An aspartate sat on the face of a helix, its negative charge exposed between a leucine and an isoleucine. That aspartate marked our site on a bacterial enzyme, ribosomal RNA large subunit methyltransferase H, and the binder facing it was a nanobody. The structures were computed, and so was every rise or fall in binding; none was checked by measurement.

The target sequence was: MKLTLLQIGKTKDKWLLEGISEYRKRISAFAKFDIIELPDESIKHSGNAESVKAKEASTILKYIKPEDYVILLDEQGEQKNSLEFADFLISLSERKNVVFITGGVFGVDKSIRQRANSILSLSKFTFTHRLVRLILCEQIYRALTIINNRNYHK

The nanobody started as: QVQLQESGGGLVQAGGSLRLSCAASGNSFSLKALGWYRQAPGKEREFVAGISAIGRTKYADSVKGRFTISRDNAKNTVYLQMNSLKPEDTAVYYCAVERGGTKWTVENVDYWGQGTQVTVSS

In silico complex, binder last:
């Protein structure tokens, strides 16, 4: 099973990069995990949030293959506890590529919601889009430790 | 592709016990969620018990406390221990492989077994 995080924009904060790097290293013991940084769009160049989202969606859709299982991170998505998330990931173990999408500052265009095979919410709380990247990496690691019977999840 | 073979059904008096077994063929049994469904004559197939790949269990309200699902990944087998059986438990019992192991609905079943008859006499 291969896991991919498609994110809009770069993670520039040193503390986030260190955290993401740590969980990426831990995840590598269980699965192939790639993080792909796609270009974000400037609101100054594009004029409004909807135009930014549309251009970002076009870039995302060019990257995604038809056979990819796509999980969109969205506050309106289905919430899962850690055991449910582990069972969800294991149910995808025969998929060639599982792609998580985190959107840019303005979220994602409706075309990404329509493409997604599942829409997942991390919490009822709102997080910044960059912090979501770190939280998702930790949750992926936690789920993999549950699947592999490791003493990380309590 | 998965093939499922149930065994252990039969006739039993009310208050008695039976243990159903379901042997699964194919790869990746430990990655699959498995369940038991039942169908009485003239009724729709209904969920009885399920066990996820990581071992989470769920039971229909009508069987809670009387039935126990378990799995043995080394033997590619799922079990249903049925205690305190009642005449209303009479049905054909089907082993099933579930998509995701969270919904436990007929619509989410990927593979069915052939079924085994359980008859509970009063």
């Amino acid at each position: 099973m291969k896991l991919t995080l498609l994110q809009i924009g770069k993670t520039k904060d040193k503390w986030l990069l260190e955290g993401i790097s740590e969980y990426r290293k831990r995840i590598s013991a269980f699965a192939k995990f790639d993080i792909i940084e796609l270009p974000d769009e400037s609101i100054k160049h594009s004029g409004n949030a909807e135009s930014v989202k549309a251009k970002e969606a076009s870039t995302i859709l060019k990257y995604i293959k038809p056979e990819d299982y796509v999980i969109l991170l969205d506050e309106q998505g289905e919430q899962k506890n850690s055991l449910e998330f582990a069972d969800f990931l294991i149910s995808l173990s025969e998929r060639k590529n599982v792609v998580f999408i985190t959107g840019g500052v303005f979220g994602v265009d409706k075309s990404i919601r329509q493409r997604a095979n599942s829409i997942l919410s991390l919490s009822k709380f709102t997080f910044t889009h960059r912090l979501v990247r770190l939280i998702l990496c930790e949750q992926i690691y936690r789920a993999l430790t549950i699947i592999n019977n490791r003493n990380y999840h309590k | 592709q998965v093939q499922l073979q149930e065994s252990g059904g039969g006739l039993v008096q009310a208050g008695g016990s039976l243990r159903l077994s379901c042997a699964a063929s194919g790869n990746s049994f430990s990655l699959k969620a498995l369940g038991w469904y039942r169908q009485a004559p003239g009724k729709e197939r209904e969920f009885v018990a399920g066990i996820s790949a990581i071992g989470r269990t769920k039971y229909a309200d009508s069987v809670k406390g009387r039935f126990t699902i378990s799995r043995d990944n080394a033997k590619n087998t799922v079990y249903l221990q049925m205690n305190s059986l009642k005449p209303e438990d009479t049905a054909v019992y089907y082993c099933a492989v579930e998509r995701g192991g969270t919904k436990w609905t007929v619509e989410n079943v990927d593979y069915w077994g052939q079924g085994t008859q359980v008859t509970v006499s009063s």

With each chain numbered sequentially, rather than by an antibody scheme, our aspartate was the target's D87. The binder's CDR2 loop gathered around it: S52 offered a hydrogen bond, I54 another through its backbone, and R56 a salt bridge. Binder residues I54 and R56 also leaned on target L83, while A53 and L31 rested against target I90. From CDR1, K32 paired with the target's E94.

We began with I54L+G100D. As long as this pair was included, the binder was predicted to outbind the starting design. In CDR2, isoleucine 54 had lain against target L83 and D87. Leucine kept the backbone hydrogen bond to D87 but settled against A86, D87, I90 and I146. Leucine branches farther from the backbone, which may have helped it reach that largely nonpolar patch. In CDR3, G100 had only grazed target D87 and S91, whereas the aspartate lay against F88, and nearby T102 gained a hydrogen bond to target K80. Neither replacement could take the credit alone, and both entered the working design.

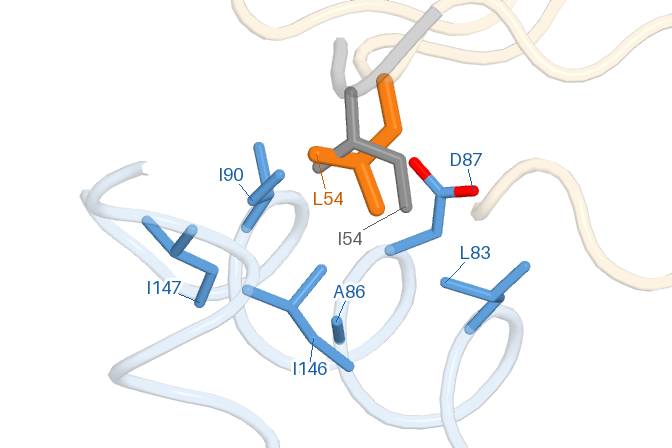
I54L beside target A86, D87, I90 and I146, with the old side chain gray, the new one orange and the target's residues blue. Here and below, any dashes link polar atoms that lie close in one sampled model; the text counts only contacts that most of the models share.

In the second round, the T102W mutation boosted predicted affinity for the target. Threonine at this CDR3 position had hydrogen-bonded to target K80 and rested on E84. Tryptophan kept only the E84 contact, and elsewhere the binder lost A53's backbone hydrogen bond to D87 and R56's contact with E84. A broad ring can bury more surface, but the contacts did not explain the gain. W102 was carried forward.

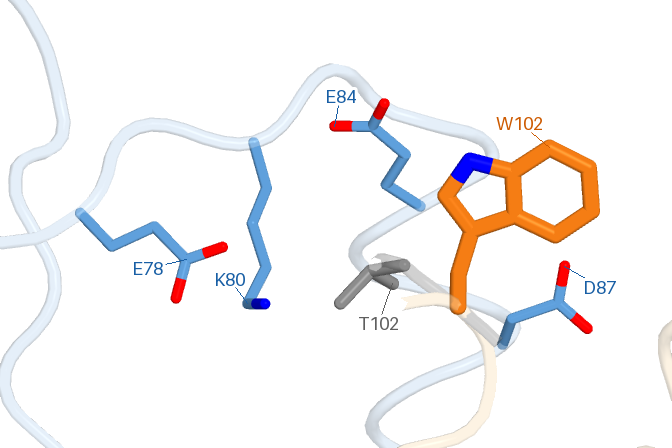
T102W with target E78, K80, E84 and D87.

For R56S+D100N, the predicted affinity class was severely compromised. The variant had no reliable bound structure, so there were no new contacts to inspect. Serine was too short, and lacked the charge, to replace R56's salt bridge with target D87. Asparagine neutralized D100, which by then only skimmed target Y69, D87, F88 and S91. The lost salt bridge was the natural suspect, but this round could not separate the replacements. We kept the working design.

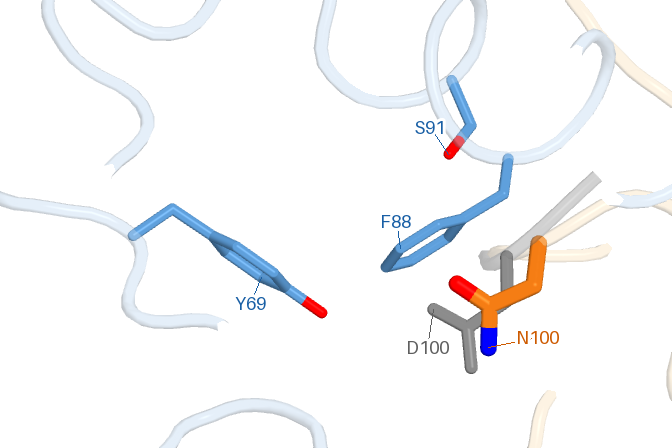
D100N with target Y69, F88 and S91.

Of the working design and the G101D variant, the better predicted binder was the working design, by a wide margin. This CDR3 glycine had lightly brushed target D87 and S91, and with aspartate there the model could not place the binder convincingly. The replacement may have put like charges close together, or denied the loop a shape that only glycine adopts easily. The glycine stayed.

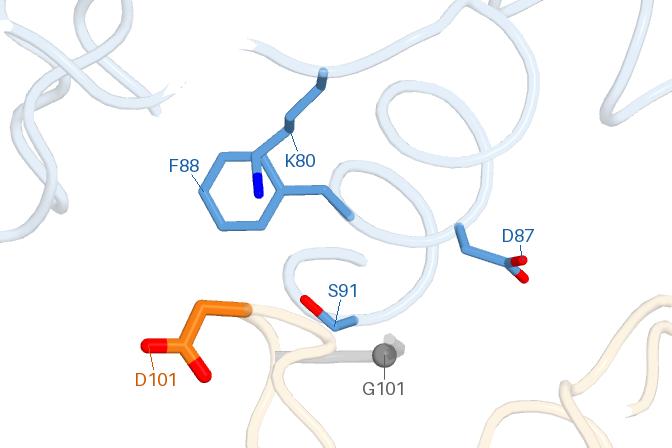
The G101D variant laid onto the earlier design's pose, with target K80, D87, F88 and S91.

The modelled grip of the R56Y+D100R variant loosened drastically. Again no trustworthy complex emerged. Tyrosine removed the positive charge that had paired with target D87, while arginine reversed the charge at the lightly engaged position 100. As in the third round, both positions had changed together, so the blame could not be divided. The variant was set aside.

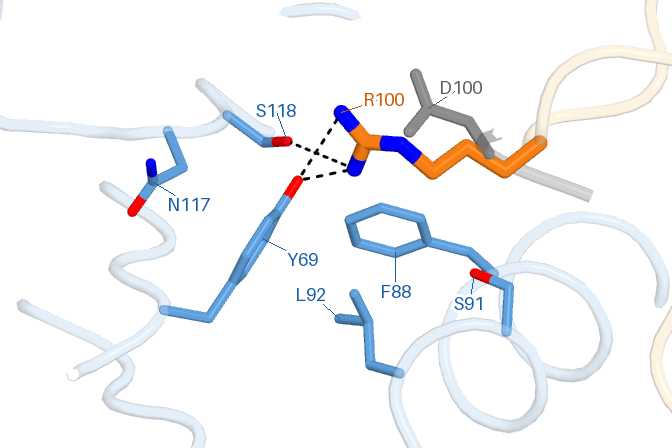
D100R with target Y69, F88, S91 and L92.

With S52Q included, the binder was expected to fall far short of the working design. The small CDR2 serine had hydrogen-bonded to target D87. Glutamine can also donate hydrogen bonds, but its amide sits farther out, and the variant found no dependable binding position. Polarity alone was apparently not enough here, and S52 remained.

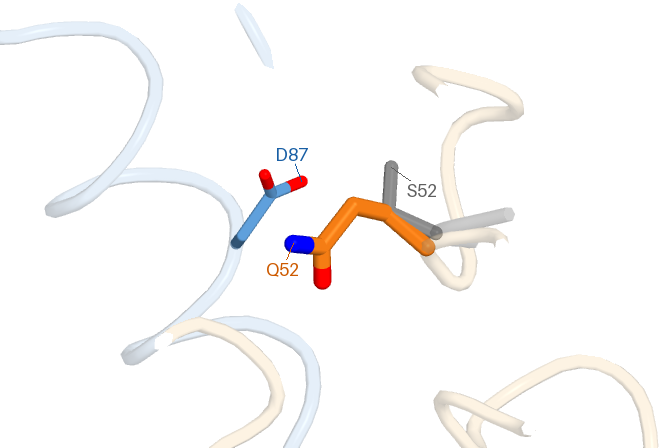
S52Q beside target D87.

The S28R mutation left predicted affinity about where it was. In CDR1, serine had hydrogen-bonded to E94, on a loop of the target. Arginine lay against the same glutamate and formed a salt bridge. That sounds like an upgrade, but an exposed ion pair competes with water and restrains a flexible side chain, which may have cancelled the benefit. We stayed with serine.

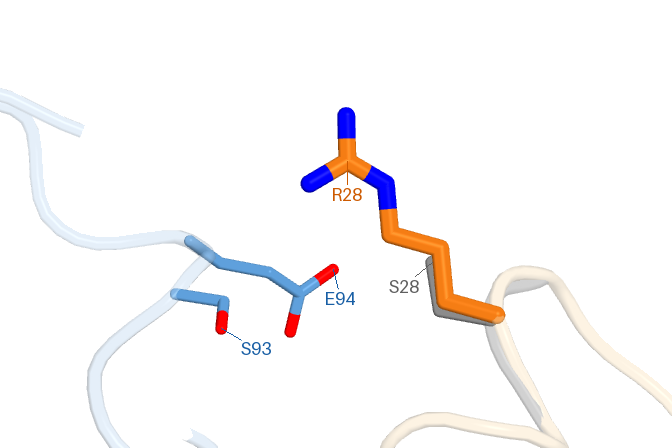
S28R with target S93 and E94.

For L31K, the computed affinity class was essentially unaltered. The CDR1 leucine had rested against target I90 and E94, and lysine rested against I90 and S93. The hydrocarbon stem of lysine probably stood in for leucine at I90. Its charge brought no salt bridge, and L31 was retained.

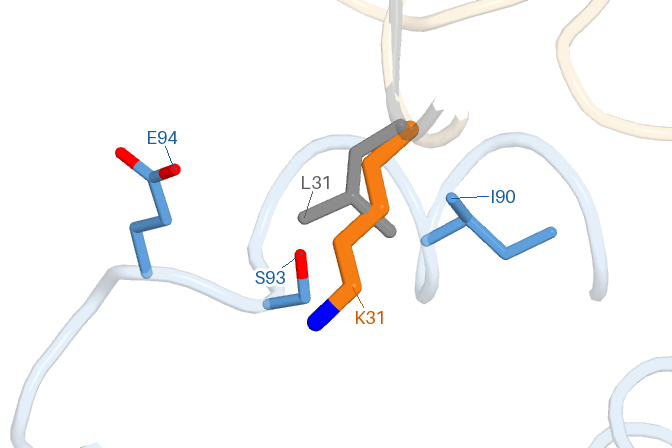
L31K with target I90, S93 and E94.

Between the working design and the W102N variant, the predictions favored the variant. Tryptophan had simply leaned on target E84. Asparagine preserved that contact and added a hydrogen bond to the E84 backbone. Meanwhile the binder's A53 recovered its backbone hydrogen bond to D87, R56 regained E84, and L31 picked up S93. So the big ring had not been necessary, and a compact amide seemed to let the whole interface sit more snugly. N102 joined the working design.

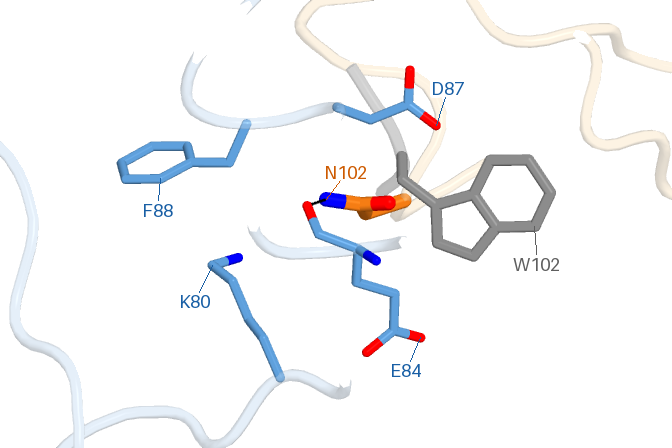
W102N with target K80, E84, D87 and F88.

The predicted grip of the S52L variant slackened sharply. Leucine touched target D87 but could not supply the hydrogen bond that serine had. The damage also spread: the binder's A53 and L54 lost their backbone hydrogen bonds to D87, and L31 lost contact with E94. As with glutamine, a larger side chain seemed not to fit, and here it appeared to pry the loop off the aspartate. We kept S52.

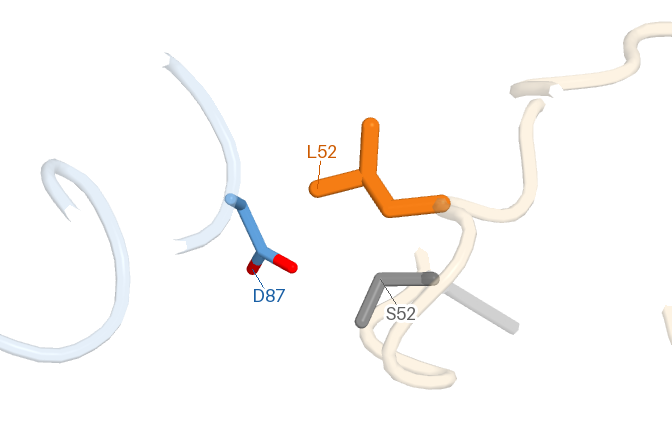
S52L beside target D87.

As long as R99L+N102H was present, the binder was predicted to underperform the working design badly. In CDR3, R99 had made only glancing contact with target S91, while N102 had held the backbone of E84. Leucine removed a charge, and histidine exchanged the amide for a ring with different hydrogen-bonding geometry. With no credible complex to examine, either could have been responsible. Neither was adopted.

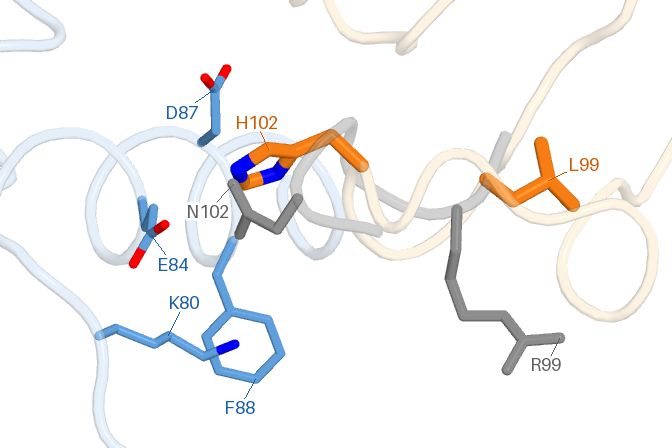
The R99L+N102H variant laid onto the earlier design's pose, with target K80, E84, D87 and F88.

The S28N mutation largely spared predicted affinity. Asparagine hydrogen-bonded to target E94 just as serine had, although the binder's L31 slipped away from S93 and E94. Serine, arginine and asparagine had now all engaged this glutamate with similar results, suggesting a position tolerant of different hydrogen-bond donors. The working design was unchanged.

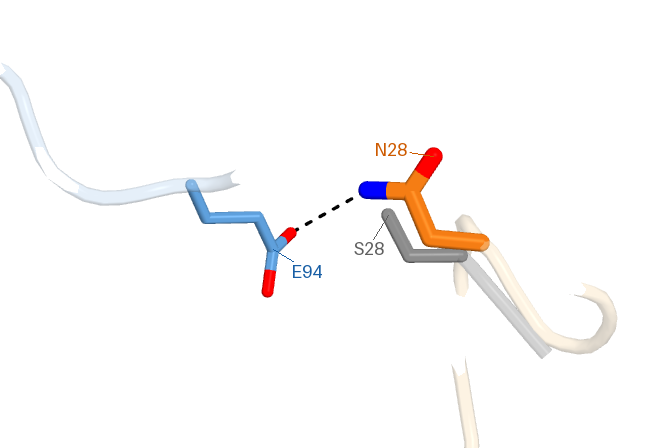
S28N beside target E94.

The predicted affinity class for L54I+R56Y was heavily compromised. L54 had been nestled against target A86, D87, I90, I146 and R150, and R56 had lain across L83 and E84 while pairing with D87. The variant restored the original isoleucine and removed that charge pairing, and the model could not settle on a complex. Because the replacements came together, we learned little about isoleucine itself. L54 and R56 stayed.

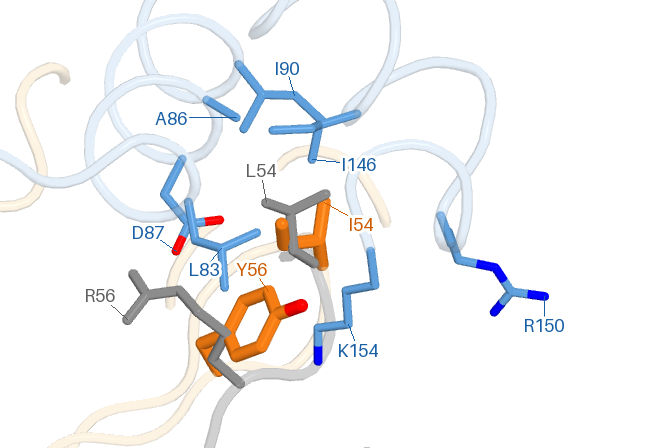
L54I+R56Y with target L83, A86, D87, I90, I146 and R150.

Set against the A53Q variant, the working design was by far the better predicted binder. The CDR2 alanine had touched target I90 and hydrogen-bonded to D87 through its backbone. Glutamine kept both interactions, pressed against D87 and added a hydrogen bond to that residue's backbone. The contacts therefore did not account for the drop, though crowding beside the helix was one possibility. We retained alanine.

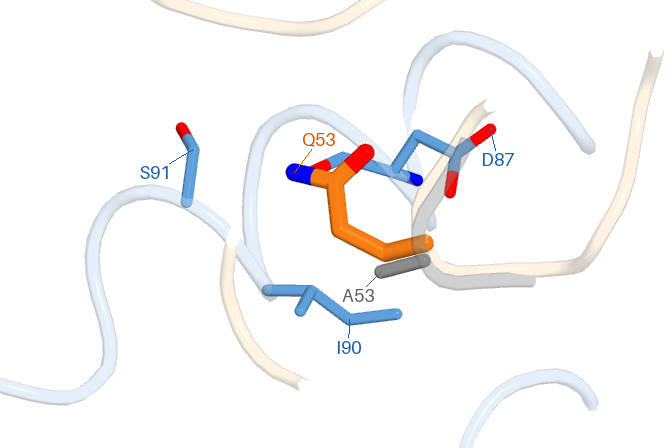
A53Q with target D87, I90 and S91.

In the S52K variant, the computed grip weakened greatly. You might have expected lysine to pair with target D87, but it merely lay against it. Serine's hydrogen bond vanished, as did the backbone bonds from A53 and L54 and the contact of L31 with E94. The binder's D100 gained contact with target L92 and a salt bridge to R95, without making up the loss. Polar, nonpolar and charged replacements had all fared poorly at position 52, pointing to size as the shared problem. Serine stayed.

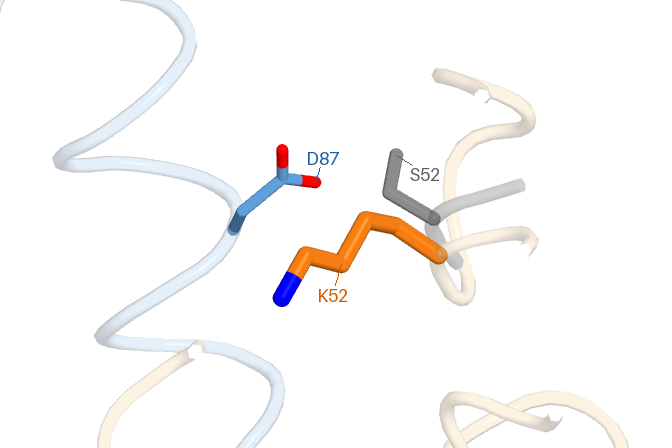
S52K beside target D87.

With R99K in place, the binder was expected to track the working design closely. Like arginine, lysine only brushed target S91. Exchanging one long, positive side chain for another at the fringe of the interface apparently mattered little, and we kept R99.

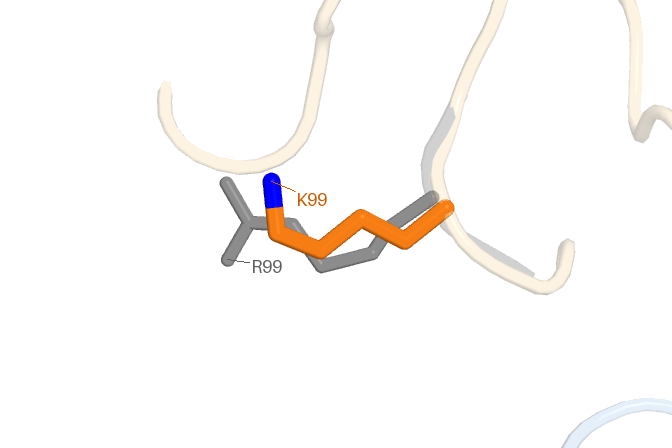
R99K, with no target residue close enough to be drawn.

On its own, the R56Y mutation severely compromised predicted affinity. Tyrosine still rested on target L83, but the E84 contact and the salt bridge to D87 were gone. In CDR1, S28 lost its hydrogen bond to E94, and L31 lost S93 and E94. New contacts from the binder's D100 to target Y69 and L92, and a salt bridge to R95, did not compensate. This replacement alone could therefore have accounted for both earlier drops that included it, leaving D100R and L54I unjudged. Arginine remained.

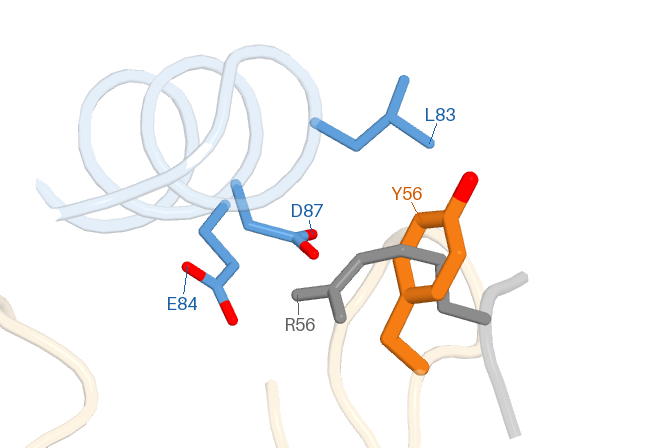
R56Y with target L83, E84 and D87.

The best design overall was thus the one from round nine, carrying I54L+G100D+T102N relative to the start. It was predicted to bind far better than the starting nanobody, with a confidently modelled interface.

Its sequence was: QVQLQESGGGLVQAGGSLRLSCAASGNSFSLKALGWYRQAPGKEREFVAGISALGRTKYADSVKGRFTISRDNAKNTVYLQMNSLKPEDTAVYYCAVERDGNKWTVENVDYWGQGTQVTVSS

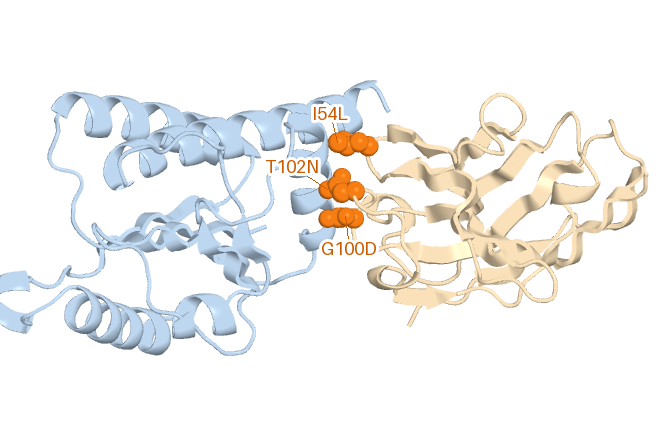
The whole final complex, with the target pale blue, the binder pale orange and the side chains that differ from the start as orange spheres.

So what did this target want? Above all, the predictions favored a close fit of CDR2 around target D87: a small hydrogen-bonding serine at binder position 52, a small alanine at 53, backbone hydrogen bonds from 53 and 54, and arginine at 56 for the salt bridge. Leucine at 54 covered the nonpolar patch of target A86, I90 and I146, though its benefit was never separated from that of D100. In CDR3, the predictions favored glycine at 101 and asparagine at 102, which reached the backbone of target E84; K103 paired with target E78 but was never varied.

The edges were more forgiving, accepting several hydrogen-bond donors at binder position 28, leucine or lysine at 31, and arginine or lysine at 99. What the predictions argued against was bulk at 52 or 53, aspartate at 101, and giving up the arginine at 56, even when the variant picked up new contacts along the way.